Biochemist: An arginine sits on a strand just before a threonine-rich loop in our target, a thioesterase from Actinomycetes.

The target sequence is: MTHRDAFNAALAHLVPQAHRMGVRAVELEPGRIACRVPLDGNGNHIGTMYAGVLFTVAEVLGGGICLPSFDLTRYYPVVRSVRIDFTKPARTDVVAEAALDGIEAIRTEVQAHGRADFTLNATLRDTTGIVVASTEGAYQLRAR

The starting nanobody, numbered sequentially along its chain, is: EVQLVESGGGLVQAGGSLRLSCVASGITSNLSHMAWYRQPPGNERDWVATILVDLTFYADSVKGRFTVSRDNAKNTLYLQMNSLEPEDTATYYCWDINRDIWGQGTLVTVSS

This is the structural model for those sequences.
Amino acid sequence: MTHRDAFNAALAHLVPQAHRMGVRAVELEPGRIACRVPLDGNGNHIGTMYAGVLFTVAEVLGGGICLPSFDLTRYYPVVRSVRIDFTKPARTDVVAEAALDGIEAIRTEVQAHGRADFTLNATLRDTTGIVVASTEGAYQLRAR
Amino acid sequence: EVQLVESGGGLVQAGGSLRLSCVASGITSNLSHMAWYRQPPGNERDWVATILVDLTFYADSVKGRFTVSRDNAKNTLYLQMNSLEPEDTATYYCWDINRDIWGQGTLVTVSS
Repeated sequence: MTHRDAFNAALAHLVPQAHRMGVRAVELEPGRIACRVPLDGNGNHIGTMYAGVLFTVAEVLGGGICLPSFDLTRYYPVVRSVRIDFTKPARTDVVAEAALDGIEAIRTEVQAHGRADFTLNATLRDTTGIVVASTEGAYQLRAR
Repeated sequence: EVQLVESGGGLVQAGGSLRLSCVASGITSNLSHMAWYRQPPGNERDWVATILVDLTFYADSVKGRFTVSRDNAKNTLYLQMNSLEPEDTATYYCWDINRDIWGQGTLVTVSS
């Protein structure tokens, strides 16, 4: 079972609202995550994707990327803040992606000090490749 | 410096096939975020197909007829175009989404 398949299998239980929106990971590897969400069922009154859905598909990346990247029996992530900028209308399904560099440094820091801060920035693109939103997320990994 | 060069365009009769190539030079990382667009004569540039990560997406007008693919070993993006129609006549461009670089285009003319 891949990390992607494990995340998708657990999503209905762990984050039922994201699952109902149709959020699914399409890639999940240490330091790399991509999720998609359909426009169908998630539109607003003018036929673009509801802003709350865009936030949701971006926000779940933070918890999801930790699954393959860190030992979650020893550590847990905390979201501190997420800023989202909506730059263009989302008129298709959306793919949200993030990457996390420096995983070993984060592990070393949390092992030494019980906490490690990290930033996770996401890009949200429509199916034509156009950026429709972006996020800047501040997180902390904490020892249990 | 990264450059994209399209090739494989030409004149083809309706119902025919063409395979377009887009070769990336100057960098050898993967082609994980790529798209094809086309500009019909006298019209604006229209979206054709996209690769994002491992997902592929197609405009409704080309679904089932066109296939986008890549060969990272050759730094090449492909567009296989089958069952061509006169409405497919356009200059075809590839786009490296992450680098925001476009090719110069290759002309496809479909005659009836």

How do they meet?

Structural biologist: Every structure and outcome here is computed, not measured. That arginine, target R125, hydrogen-bonds to binder N98 in CDR3. The target's T127–I130 loop meets binder Y37, W47, T50 and W95, while CDR2 lies across target V26, E27, V95 and E97.

Biochemist: What do the binder substitutions S32G and H33D do?

Structural biologist: They are predicted to boost binding, making this the best design so far. In CDR1, position 32 has no steady contact either way, and D33 trades histidine's hydrogen bond to target E97 for a nearby like charge. That hardly explains a gain, though binder T50 and V53 add packing against target T127 and V26, respectively.

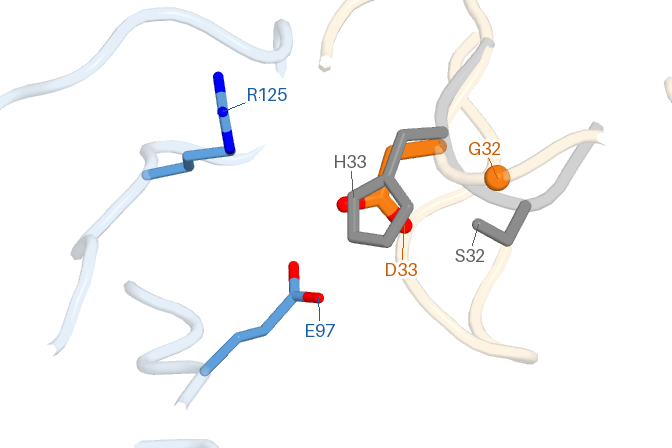
H33D and S32G with target E97 and R125, old side chains in gray, new in orange and target residues in blue. Here and below, any dashes link polar atoms that lie close in one sampled model; only those that persist from model to model count as bonds in the text.

Biochemist: And adding A35G, T50I and L55A?

Structural biologist: Computed binding goes down sharply, and no reliable pose emerges. Binder A35 had no steady contact, but T50 hydrogen-bonded to the backbone of target T127, and L55 lay against target V26 and R36. Losing the hydroxyl or shortening the leucine could each be costly.

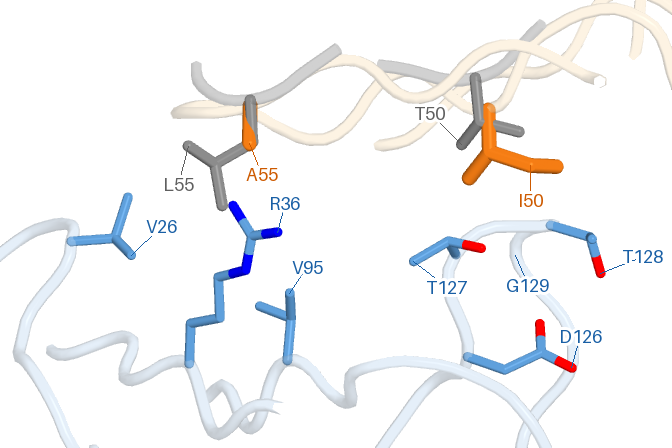
T50I and L55A overlaid on the earlier pose, with target V26, R36 and T127.

Biochemist: What about L55M with F57M in CDR2?

Structural biologist: The predicted effect is strongly negative, with no dependable placement. Binder L55 and F57 both rested on target R36, with F57 also covering T127. Flexible methionines may fit there less snugly than a branched chain and a flat ring.

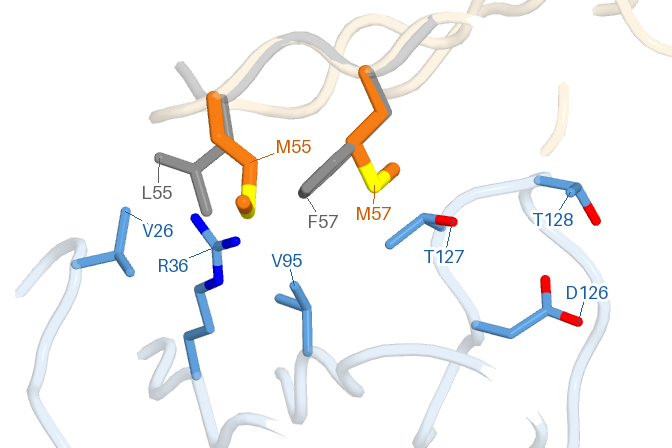
L55M and F57M overlaid on the earlier pose, with target V26, R36 and T127.

Biochemist: How does a candidate with N30S, L31I and D54N fare?

Structural biologist: Computed binding goes up substantially, and all three are carried forward. Binder positions 30 and 31 still make no steady contact. D54 made none either, but N54 hydrogen-bonds to the backbone of target V26, and binder V53 reaches target A34. An amide can donate a hydrogen bond where a carboxylate cannot, a plausible reason, though D54N is not isolated.

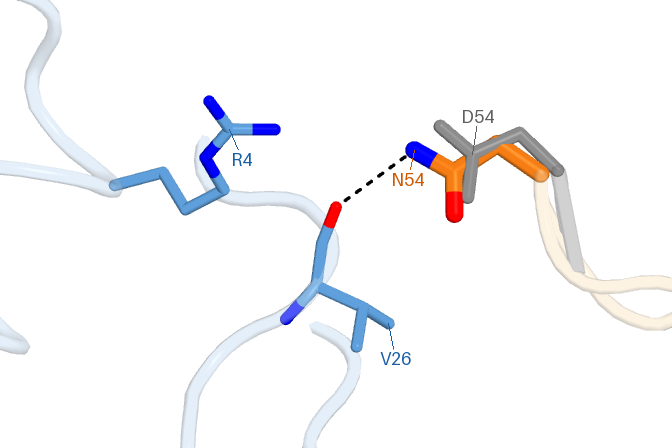
D54N with target R4 and V26.

Biochemist: Next, D33R, N54F and F57Y?

Structural biologist: Together they are predicted to diminish binding greatly, leaving the pose uncertain. Binder position 33 reverses its charge, F54 lacks the amide that bonded to target V26, and Y57 adds a hydroxyl to a ring that lay against target R36, V95 and T127. Their effects cannot be separated.

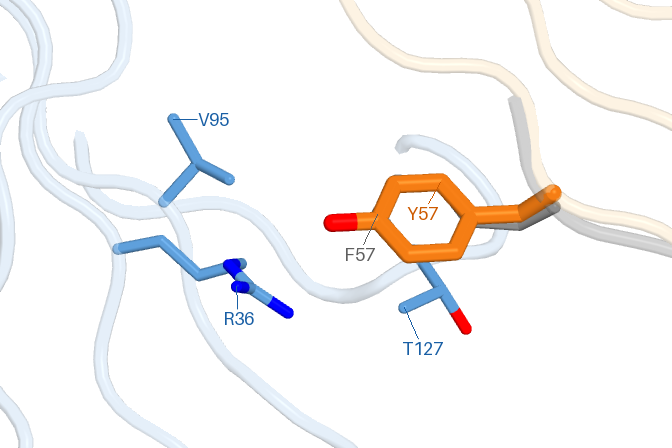
F57Y with target R36, V95 and T127.

Biochemist: And T28N, I97F and N98Q?

Structural biologist: The predicted effect is heavily negative. Binder position 28 stays without steady contact, and F97 meets target R125 and G129 as isoleucine did. But the longer Q98 only grazes R125, losing the hydrogen bond, and binder F57 leaves target V95.

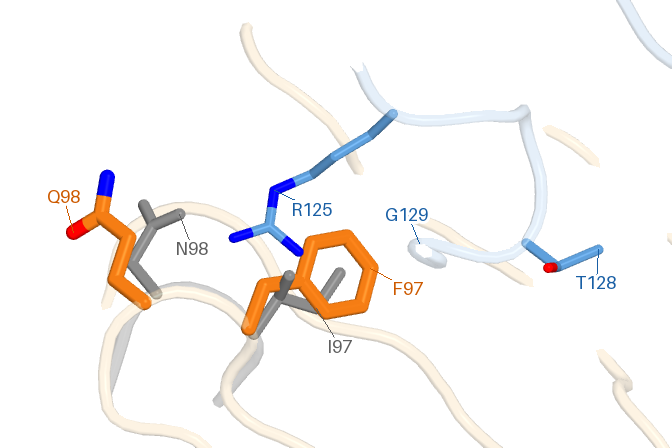
I97F and N98Q with target R125, T128 and G129.

Biochemist: What does I97L do alone?

Structural biologist: It is predicted to boost binding and joins the best design so far. Binder L97 keeps the packing on target R125 and G129 and adds a hydrogen bond from its own backbone to R125. Moving the branch one carbon outward may let CDR3 settle better, even as binder V53 and F57 lose target A34 and V95, respectively.

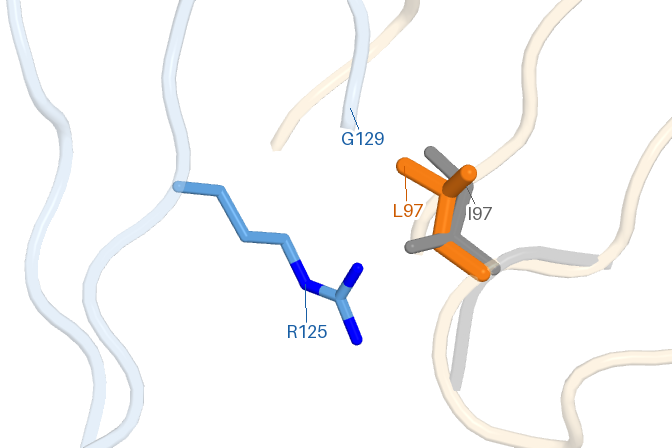
I97L with target R125 and G129.

Biochemist: What happens with D33Y?

Structural biologist: Computed binding goes down steeply. Tyrosine removes the like charge beside target E97, yet the nanobody has no trustworthy pose, so relieving that repulsion is evidently not enough.

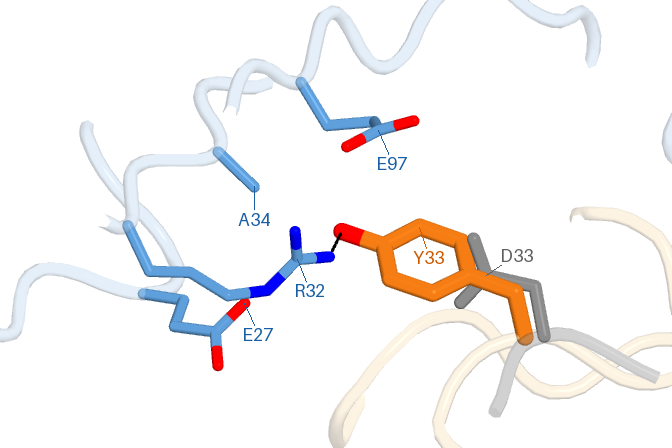
D33Y with target E27, R32, A34 and E97.

Biochemist: And D33R paired with V53I?

Structural biologist: The predicted effect is negative, even though binder R33 forms salt bridges with target E27 and E97. Binder V53 touched target V26, E27 and E97, whereas I53 keeps only E27, and binder L52 loses target R125. The lost packing may outweigh the charge pairing.

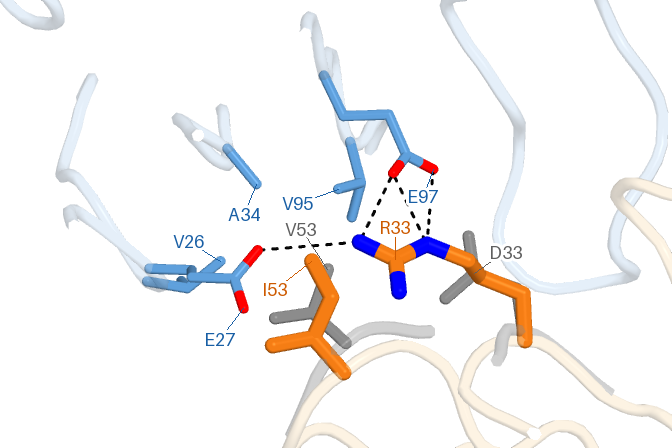
V53I and D33R with target V26, E27 and E97.

Biochemist: What about V53I by itself?

Structural biologist: It is predicted to diminish binding. Binder I53 touches target E27, A34 and E97 but gives up V26, suggesting that one extra carbon shifts the fit. Arginine therefore need not be the cause of the previous loss.

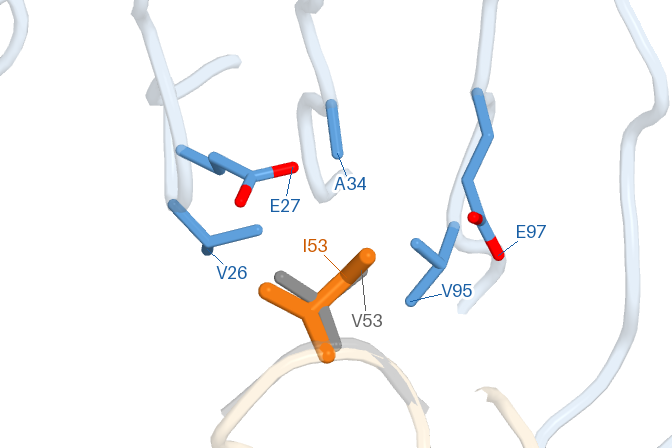
V53I with target V26, E27, A34 and E97.

Biochemist: How does D33A compare with the best design so far?

Structural biologist: Computed binding goes down a long way, without a credible pose. Alanine removes the charge near target E97 and adds no bulk, so crowding cannot be the whole explanation at binder position 33.

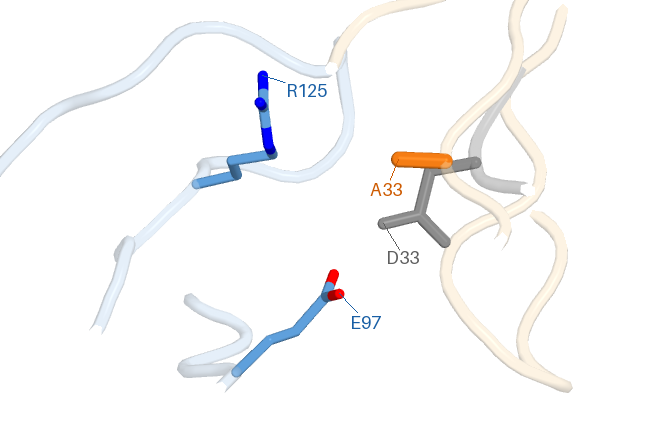
D33A with target E97 and R125.

Biochemist: Now T50E, L52F and L55V, all in CDR2?

Structural biologist: The predicted effect is severely negative, and the placement is unresolved. Glutamate cannot donate binder T50's hydrogen bond to target T127, phenylalanine adds bulk where L52 met target V95 and R125, and valine shortens L55's reach toward target V26 and R36. Any of these could contribute.

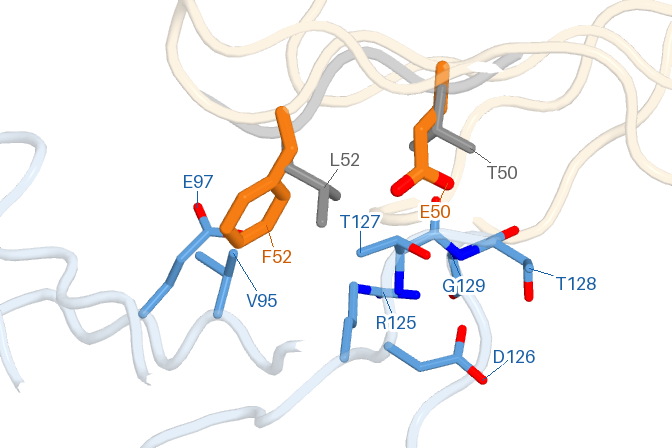
L52F and T50E overlaid on the earlier pose, with target V95, R125 and T127.

Biochemist: What does D33L give?

Structural biologist: It is predicted to diminish binding markedly, with no convincing pose. Leucine offers nothing polar where aspartate lay near target E97, which may suit those charged surroundings poorly.

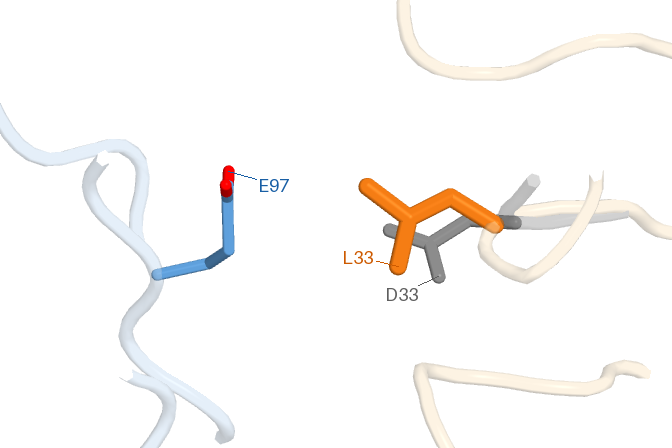
D33L with target E97.

Biochemist: And D33F?

Structural biologist: Computed binding again goes down sharply. With this nonpolar ring replacing the charge beside target E97, the model cannot place the nanobody reliably, as with tyrosine.

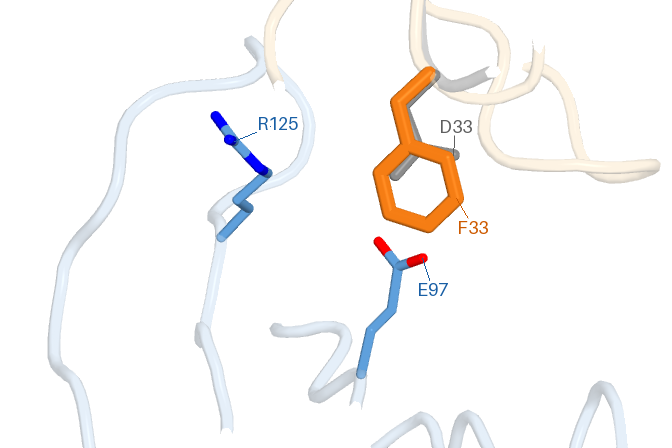
D33F overlaid on the earlier pose, with target E97 and R125.

Biochemist: What about D33W?

Structural biologist: The predicted effect is strongly negative. The nanobody adopts a different pose, with binder W33 against target H3, A6, L67 and P68 instead of near E97. Those contacts belong to another arrangement and add nothing to the original interface.

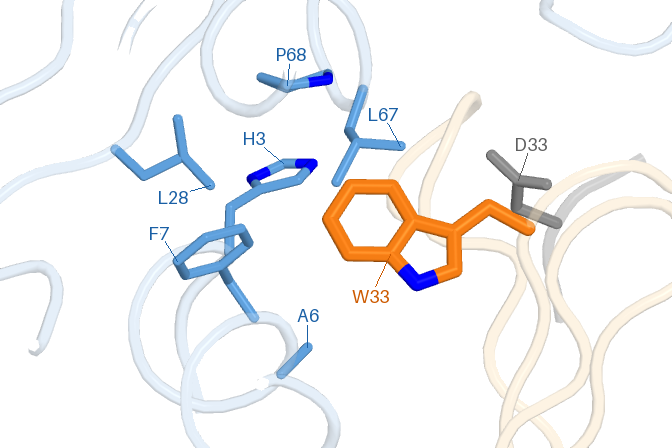
D33W with target H3, A6, L67 and P68, the old binder overlaid on the new pose.

Biochemist: How about L97F with N98Q in CDR3?

Structural biologist: This candidate is predicted to diminish binding greatly. Binder F97 still lies against target R125 and G129 but lacks leucine's backbone hydrogen bond, and Q98 merely brushes target E97 and R125. Losing both bonds to R125 likely matters more than binder V53 regaining target A34. This pair of residues thus fares poorly even without T28N.

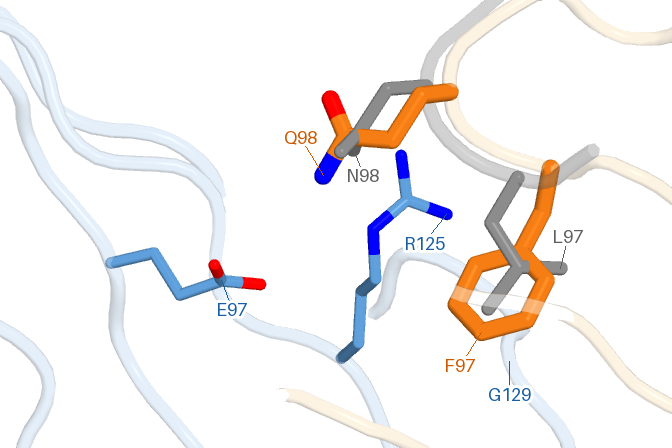
L97F and N98Q with target E97, R125 and G129.

Biochemist: And F57R?

Structural biologist: Computed binding goes down drastically, and no firm pose remains. Binder F57 lay against target R36 and T127. Arginine removes the ring and would bring a positive charge toward R36, probably a poor exchange.

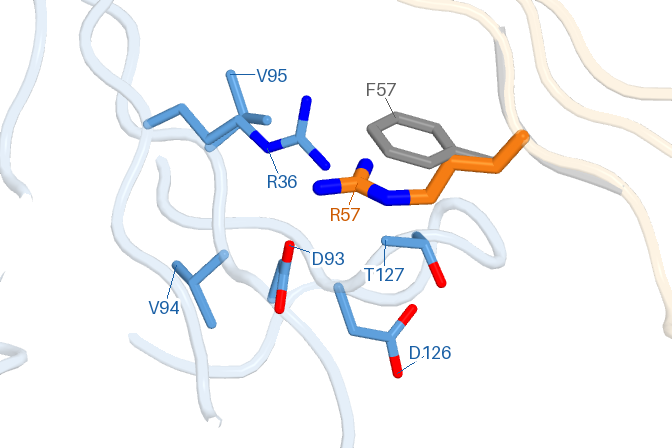
F57R overlaid on the earlier pose, with target R36, V95 and T127.

Biochemist: Which design comes out best overall?

Structural biologist: The candidate carrying N30S, L31I, S32G, H33D, D54N and I97L. Its interface is confidently modelled, and its predicted binding is far above the start's.

Its sequence is: EVQLVESGGGLVQAGGSLRLSCVASGITSSIGDMAWYRQPPGNERDWVATILVNLTFYADSVKGRFTVSRDNAKNTLYLQMNSLEPEDTATYYCWDLNRDIWGQGTLVTVSS

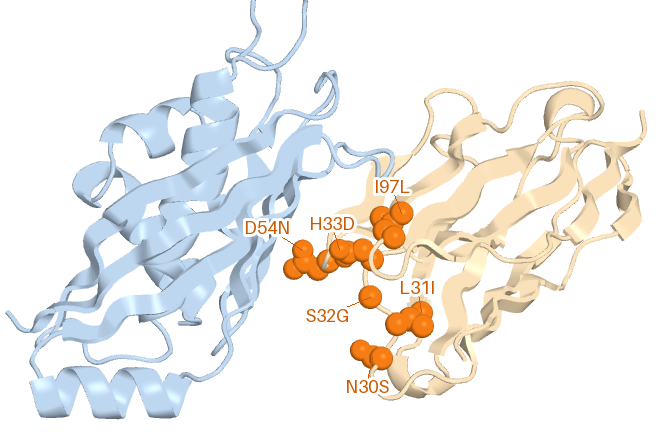
The final complex, target in pale blue and binder in pale orange, with side chains that differ from the start as orange spheres.

Biochemist: So what does this target want from a binder?

Structural biologist: The predictions favor hydrogen bonds to its backbone and to R125, surrounded by closely fitted nonpolar side chains. Binder Y37, T50 and N54 bond to the backbone of target T128, T127 and V26, respectively, while binder L97 and N98 hold target R125. The packing comes from leucines at binder positions 52, 55 and 97, a compact valine at 53, a phenylalanine at 57, and W47 and W95 along the target's loop. Y37, W47 and W95 are never varied, and several other positions change only in groups, so their individual needs are less certain.

At binder position 33, the predictions favor aspartate despite nearby target E97, for reasons the contacts leave open. Histidine and arginine can also keep the pose, whereas alanine, leucine, phenylalanine, tyrosine and tryptophan do not. The predictions also argue against isoleucine at 53, arginine at 57, and phenylalanine at 97 paired with glutamine at 98.